# An antibody Fv against a clostridial nucleotidyltransferase domain protein

## Sequences and site

Target, a nucleotidyltransferase domain protein from Clostridia: MDSRNVIRNIAEKYNLQSVGIFGSRSRGDNREDSDYDIFVIGSLSLDEELKLESELENLLNDNVDVVKINENTDKLLLKNIVNDAEVIYSKNNAFENLYKFIERFFIENSDFIHRRETDLID

Starting Fv: VH: EVQLVESGAEVKKPGSSVKVSCKASGGTLSNYYQTWVRQAPGQGLEWVGGFLPLLGKTNYAQKFQGRVTITADESTSTAYMELTSLTSEDTAVYYCARENIYNPDDSHPWGQGTLVTVSS VL: DIQLTQSPSSLSASVGDRVTITCQASQDVYDYFNWYQQKPGKAPNLLIYDASNLLTGVPSRFRGSGSGTDFTFTISSLQPEDIATYYCQQDLYGLGTFGQGTRLEIK

The site is largely helical. At the start, VH Y33, L52, L55, K57 and I101 gather around target F101, VH L54 and L55 reach target L98, and VH backbone groups hydrogen-bond to target N97 and E71. VL Y32 and D91 meet target R104.

Binder residues carry the prefix VH or VL, and numbering is sequential along each chain. All structures and effects on binding are computed, and none is measured. Each round modifies the best design so far, the incumbent, and is compared with it.

## CDR-L3 and CDR-H2

In round 1, the VL D91E variant shows improved predicted binding and becomes the incumbent. The aspartate packs against target R104 and forms a salt bridge with it, while the glutamate keeps only the bridge. Elsewhere, the backbone of VH N31 loses its hydrogen bond to target N97. The longer acid may meet the arginine at a better angle, but the contacts alone do not explain the gain.

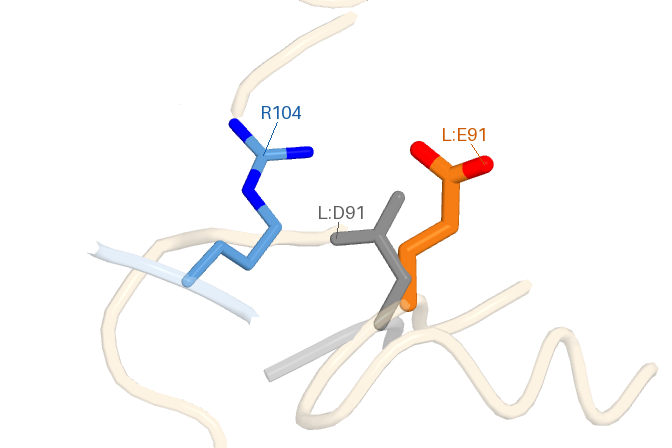
VL D91E beside target R104, with the old side chain gray, the new one orange and the target blue. The close-ups each come from a single predicted structure, whose polar contacts are dashed; the text counts only contacts that most of the models share.

In round 2, after VH L54I/L55Y/Y102K and VL Y93P, the binder is predicted to hold the target far more loosely, and no reliable pose emerges. In the incumbent, VH L54 rests on target I41 and I69, VH L55 on target L78, L98, F101 and F106, and VH Y102 on target residues around N97. Proline removes the backbone NH of VL Y93, whose backbone bonds to target R104. Any of these swaps could be responsible.

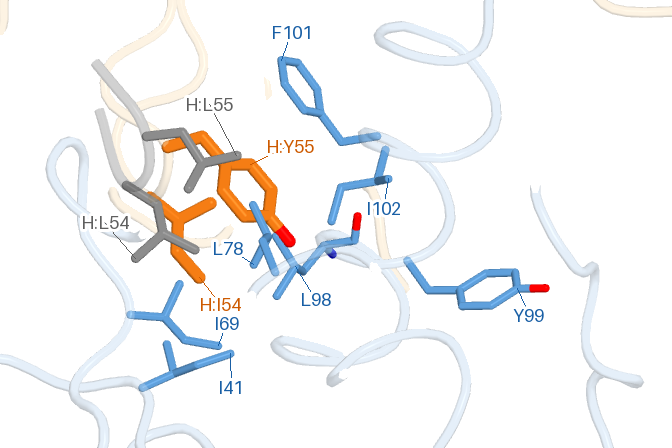
VH L55Y/L54I laid onto the earlier pose, near target I41, I69, L78, L98 and F101.

In round 3, carrying VH G56F, the binder forms a far weaker modelled interaction. The glycine only grazes target E71, and the variant cannot be placed with confidence. This CDR-H2 position may lack room for a ring, or the loop may need a backbone shape that favors glycine.

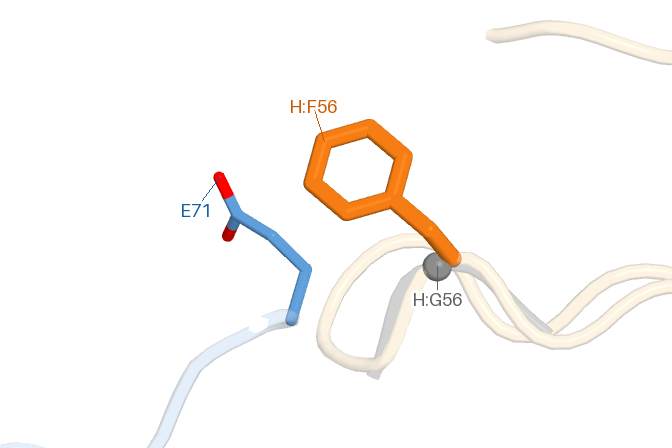
VH G56F with target E71.

Round 4 tests VH L55F, and the prediction is weakened binding. The leucine fits among target L78, L98, F101 and F106. The phenylalanine keeps L78 and reaches I102 but leaves the others. Both side chains are hydrophobic, so the rigid ring probably suits the shape of this patch less well.

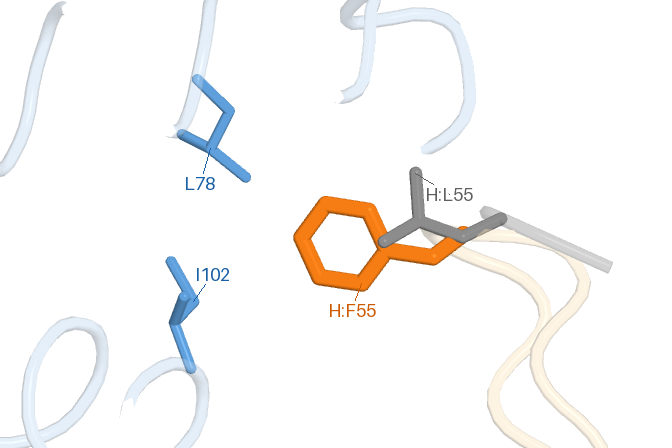
VH L55F near target L78 and I102, with the old binder laid onto the new pose.

In round 5, VH N31Y/L54R/N100Q with VL Y93L yields a far looser predicted binder, with no dependable pose. Beforehand, VH N31 lies against target A94, VH N100 hydrogen-bonds to target N97, and VL Y93 pairs with the backbone of target R104. Arginine at VH 54 would put a charge beside the nonpolar target I41 and I69, a plausible cost that cannot be separated from the other swaps.

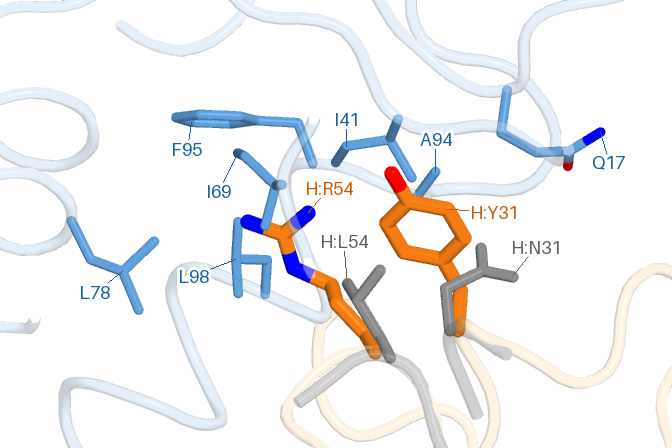
VH L54R/N31Y laid onto the earlier pose, near target I41, I69, L78, A94 and L98.

## CDR-H3, CDR-H1 and the VL edge

In round 6, the VH E99Q variant shows greatly improved predicted binding and becomes the incumbent. The glutamate, at the base of CDR-H3, hardly reaches target N97, whereas the glutamine lies against target F101. VH S30 also gains contact with target N70, VH L55 with target F112, and the VH L54 backbone with target K75. The swap nearly preserves size, so the likely benefit is the removal of a charge that is costly to bury near an aromatic surface.

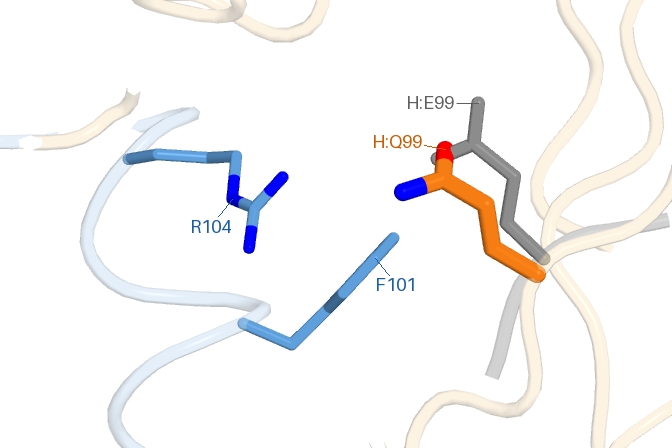
VH E99Q near target F101 and R104, with the old binder laid onto the new pose.

In round 7, after VH N31D, the binder is expected to hold on about as tightly as the incumbent, which stays. The asparagine has no lasting partner by now, and the aspartate just brushes target Q17. VH L54 and Y102 gain contacts while VH S30 loses those with target N70 and E71, apparently an even trade.

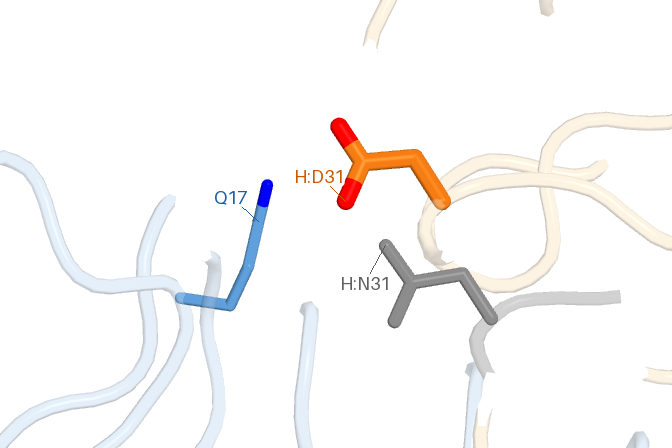
VH N31D with target Q17.

In round 8, carrying VL Y30R/Y32F/L55M/Y93G, the binder forms a stronger predicted interaction, and all four swaps are kept. VL R30 stays against target I107 and exchanges the tyrosine's hydrogen bond to target E108 for a salt bridge with E103. VL F32 gives up a hydrogen bond to target E103 but lies across K100, E103, R104 and I107. VL G93 retains the backbone bond to target R104, and VL 55 remains out of contact.

Nearby, VL D50 gains a salt bridge to target K100, and VL L92 reaches target I107. Better charge pairing is a reasonable explanation, although no single swap can be credited.

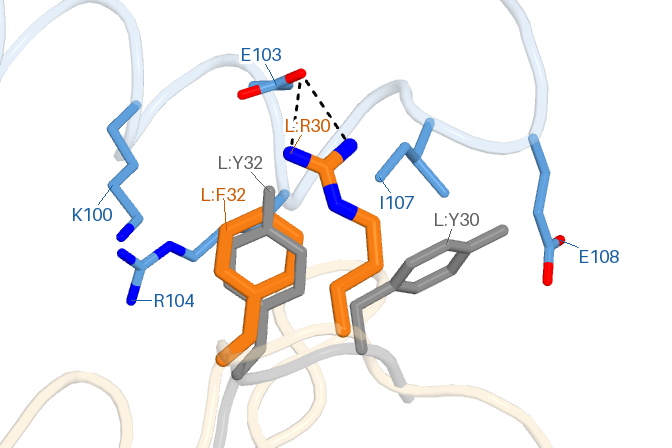
VL Y32F/Y30R with target K100, E103, R104, I107 and E108.

## Around target F101, F105 and F106

Round 9 combines VH L52W/L55S/Q99I with VL E91V, and the computed binding is much weakened, leaving no trustworthy pose. In the incumbent, VH L52 touches target F101 and F105, VH L55 touches target I102 and F106, and VH Q99 touches target F101. Tryptophan could crowd the rings, serine offers little nonpolar surface, and valine cannot keep the salt bridge from VL 91 to target R104. Their shares of the loss are unknown.

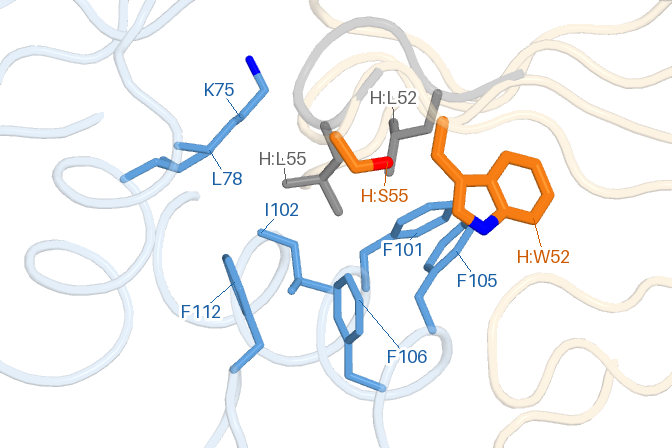
VH L52W/L55S laid onto the earlier pose, near target F101, I102, F105 and F106.

In round 10, VH L52A/K57I/Q99I/H108Q yields a binder predicted to be equivalent to the incumbent, and is not adopted. VH A52 keeps target F101 but loses F105, while VH L55 picks up both. VH I57 adds target F106 to the lysine's contact with F105. Neither VH I99 nor either residue at VH 108 steadily touches the target. The tolerance of isoleucine here suggests that being uncharged matters more at VH 99 than touching target F101.

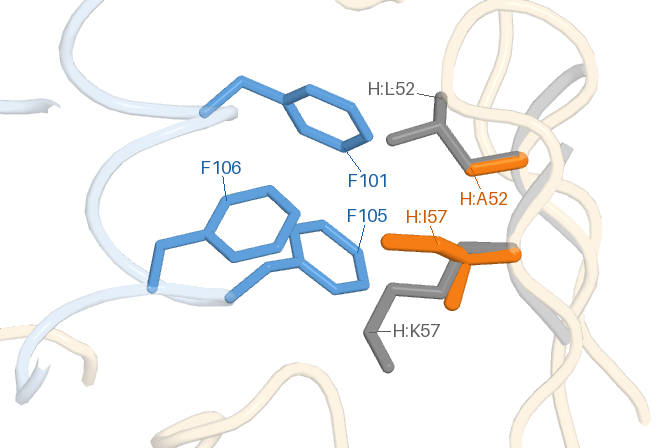
VH K57I/L52A with target F101, F105 and F106.

In round 11, the variant with VH K57I alone shows reduced predicted binding. The lysine lies against target F105, whereas the isoleucine meets F101 and F106 in a shifted pose. VH S30 loses target E71, and VH L54 trades target N70 for a backbone bond to E71. Since the same swap is tolerated in round 10, its cost seems to depend on its neighbors, perhaps on the room left by alanine at VH 52.

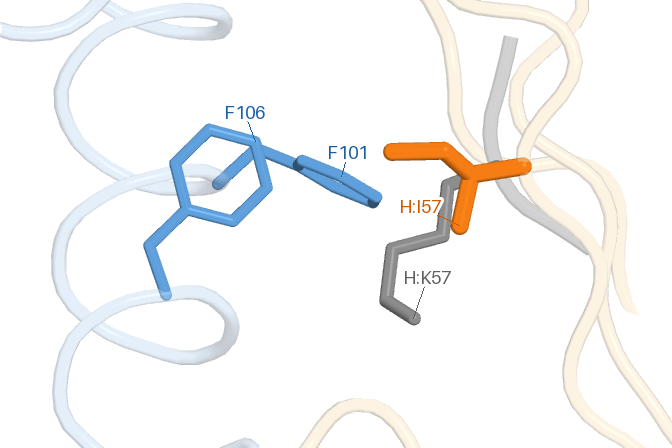
VH K57I near target F101 and F106, with the old binder laid onto the new pose.

In round 12, after VH L52A alone, the binder's modelled hold is about as tight as before, and the incumbent stays. Like the leucine, the alanine touches target F101 and F105. VH L55 again gains both rings, which may make up for the lost bulk, and VH Q99 leaves target F101 to hydrogen-bond with R104.

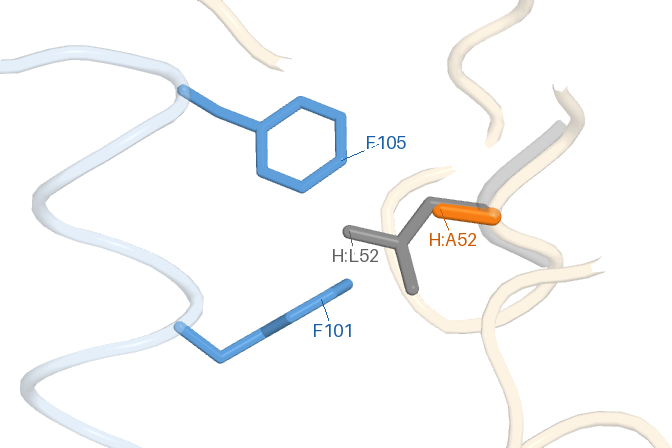
VH L52A with target F101 and F105.

## In and around CDR-H1 and CDR-H3

In round 13, carrying VH D105E, the binder forms a predicted interaction that matches the incumbent's, so the swap is dropped. The aspartate makes no regular contact, and the longer glutamate only skims target N97. VH Q99 loses target F101 at no evident cost.

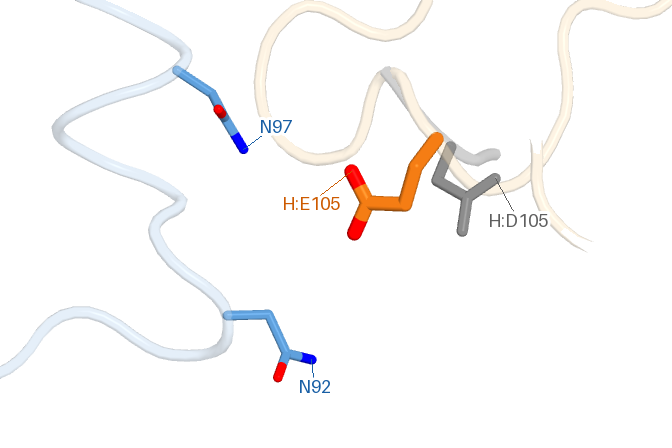
VH D105E with target N92 and N97.

Round 14 tests VH Y33F, and the prediction is unchanged binding, so tyrosine stays. Either ring sits against target F101 and F105, suggesting that the hydroxyl contributes little. A new backbone bond from VL G94 to target R104 brings no clear advantage.

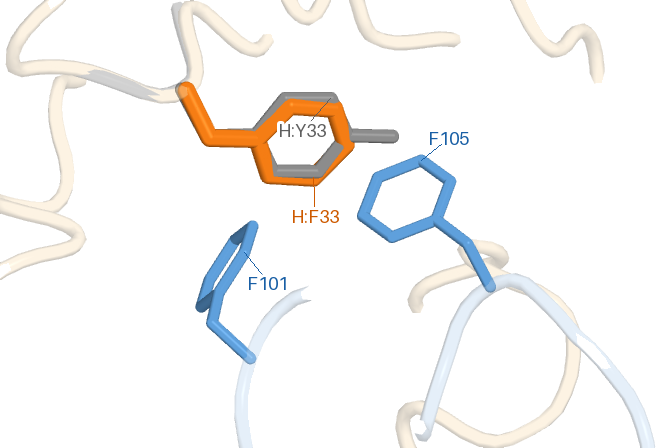
VH Y33F with target F101 and F105.

In round 15, VH T28I yields a binder computed to be on a par with the incumbent, and is set aside. The threonine is clear of the target, and the isoleucine makes only glancing contact with target S43, probably too little to reward a hydrophobic side chain.

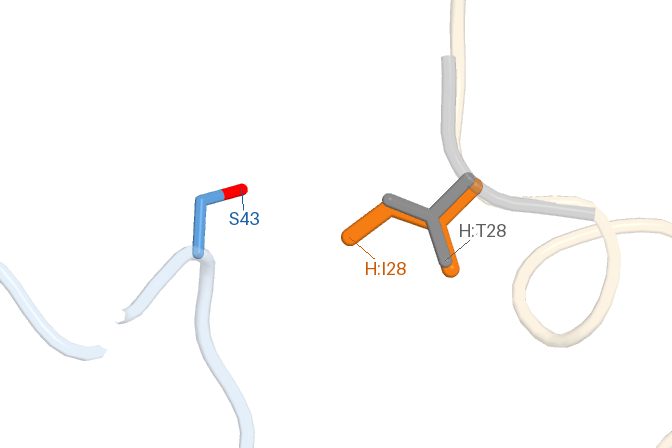
VH T28I with target S43.

In round 16, the VH Q34H variant shows unchanged predicted binding and is not retained. Neither side chain engages the target. VH Q99 again slips off target F101, further suggesting that this contact is dispensable.

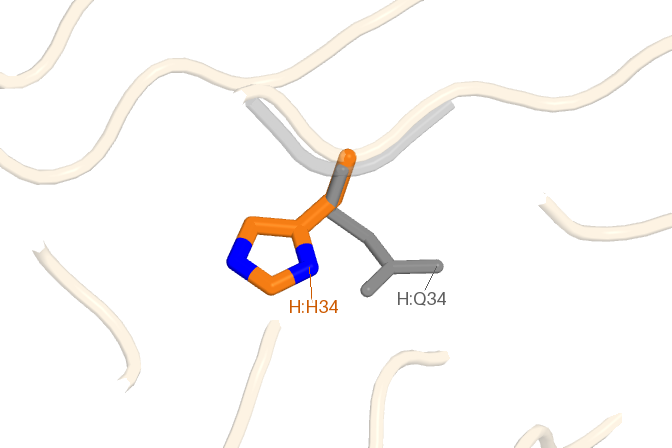
VH Q34H, with no target residue close enough to be drawn.

In round 17, after VH N31D is applied to the present incumbent, the binder is again predicted to hold on about as tightly, and asparagine stays. Neither residue has a steady partner on the target, which fits the neutral outcome of round 7.

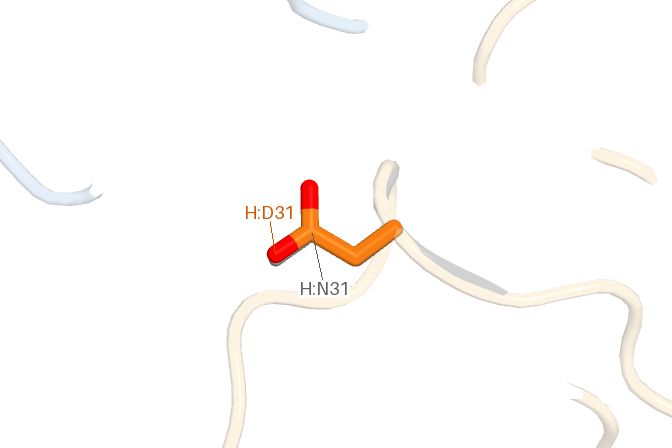
VH N31D, with no target residue near enough to be drawn.

## The resulting design

The best design is that of round 8, carrying VH E99Q and VL Y30R/Y32F/L55M/D91E/Y93G. Its interface is modelled with confidence, and it is predicted to bind far better than the starting Fv.

Final Fv: VH: EVQLVESGAEVKKPGSSVKVSCKASGGTLSNYYQTWVRQAPGQGLEWVGGFLPLLGKTNYAQKFQGRVTITADESTSTAYMELTSLTSEDTAVYYCARQNIYNPDDSHPWGQGTLVTVSS VL: DIQLTQSPSSLSASVGDRVTITCQASQDVRDFFNWYQQKPGKAPNLLIYDASNLMTGVPSRFRGSGSGTDFTFTISSLQPEDIATYYCQQELGGLGTFGQGTRLEIK

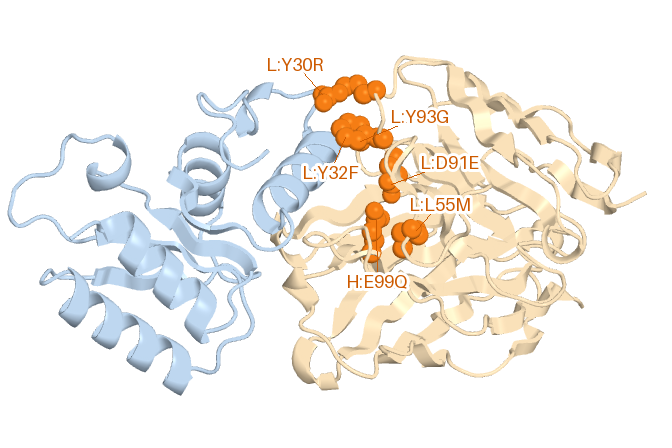
The whole final complex, with the target pale blue, the binder pale orange and side chains that differ from the start as orange spheres.

## What the target wants

The predictions favor nonpolar cover over target L78, L98, F101, I102, F105 and F106. VH 33 serves with tyrosine or phenylalanine, VH 52 with leucine or alanine, and VH 55 does better with leucine than phenylalanine. VH 99 is best left uncharged, with E99Q giving the largest predicted gain of any single swap. VH L54, I101 and Y102 supply packing and backbone hydrogen bonds, though none is tested alone.

Along the target's charged edge, the predictions favor complementary VL side chains: glutamate at VL 91 for R104, and aspartates at VL 31 and 50 for K100. Arginine at VL 30 for target E103 and phenylalanine at VL 32 for the surface around target I107 are supported only as part of a group.

The models argue against an acid at VH 99, phenylalanine at VH 55 or 56, and isoleucine at VH 57 on its own. Every combination that replaces VH L54 or L55 loses its pose, so those leucines are safest kept. The swaps tried at VH 28, 31, 34 and 105, which have little contact with the target, offer no predicted benefit.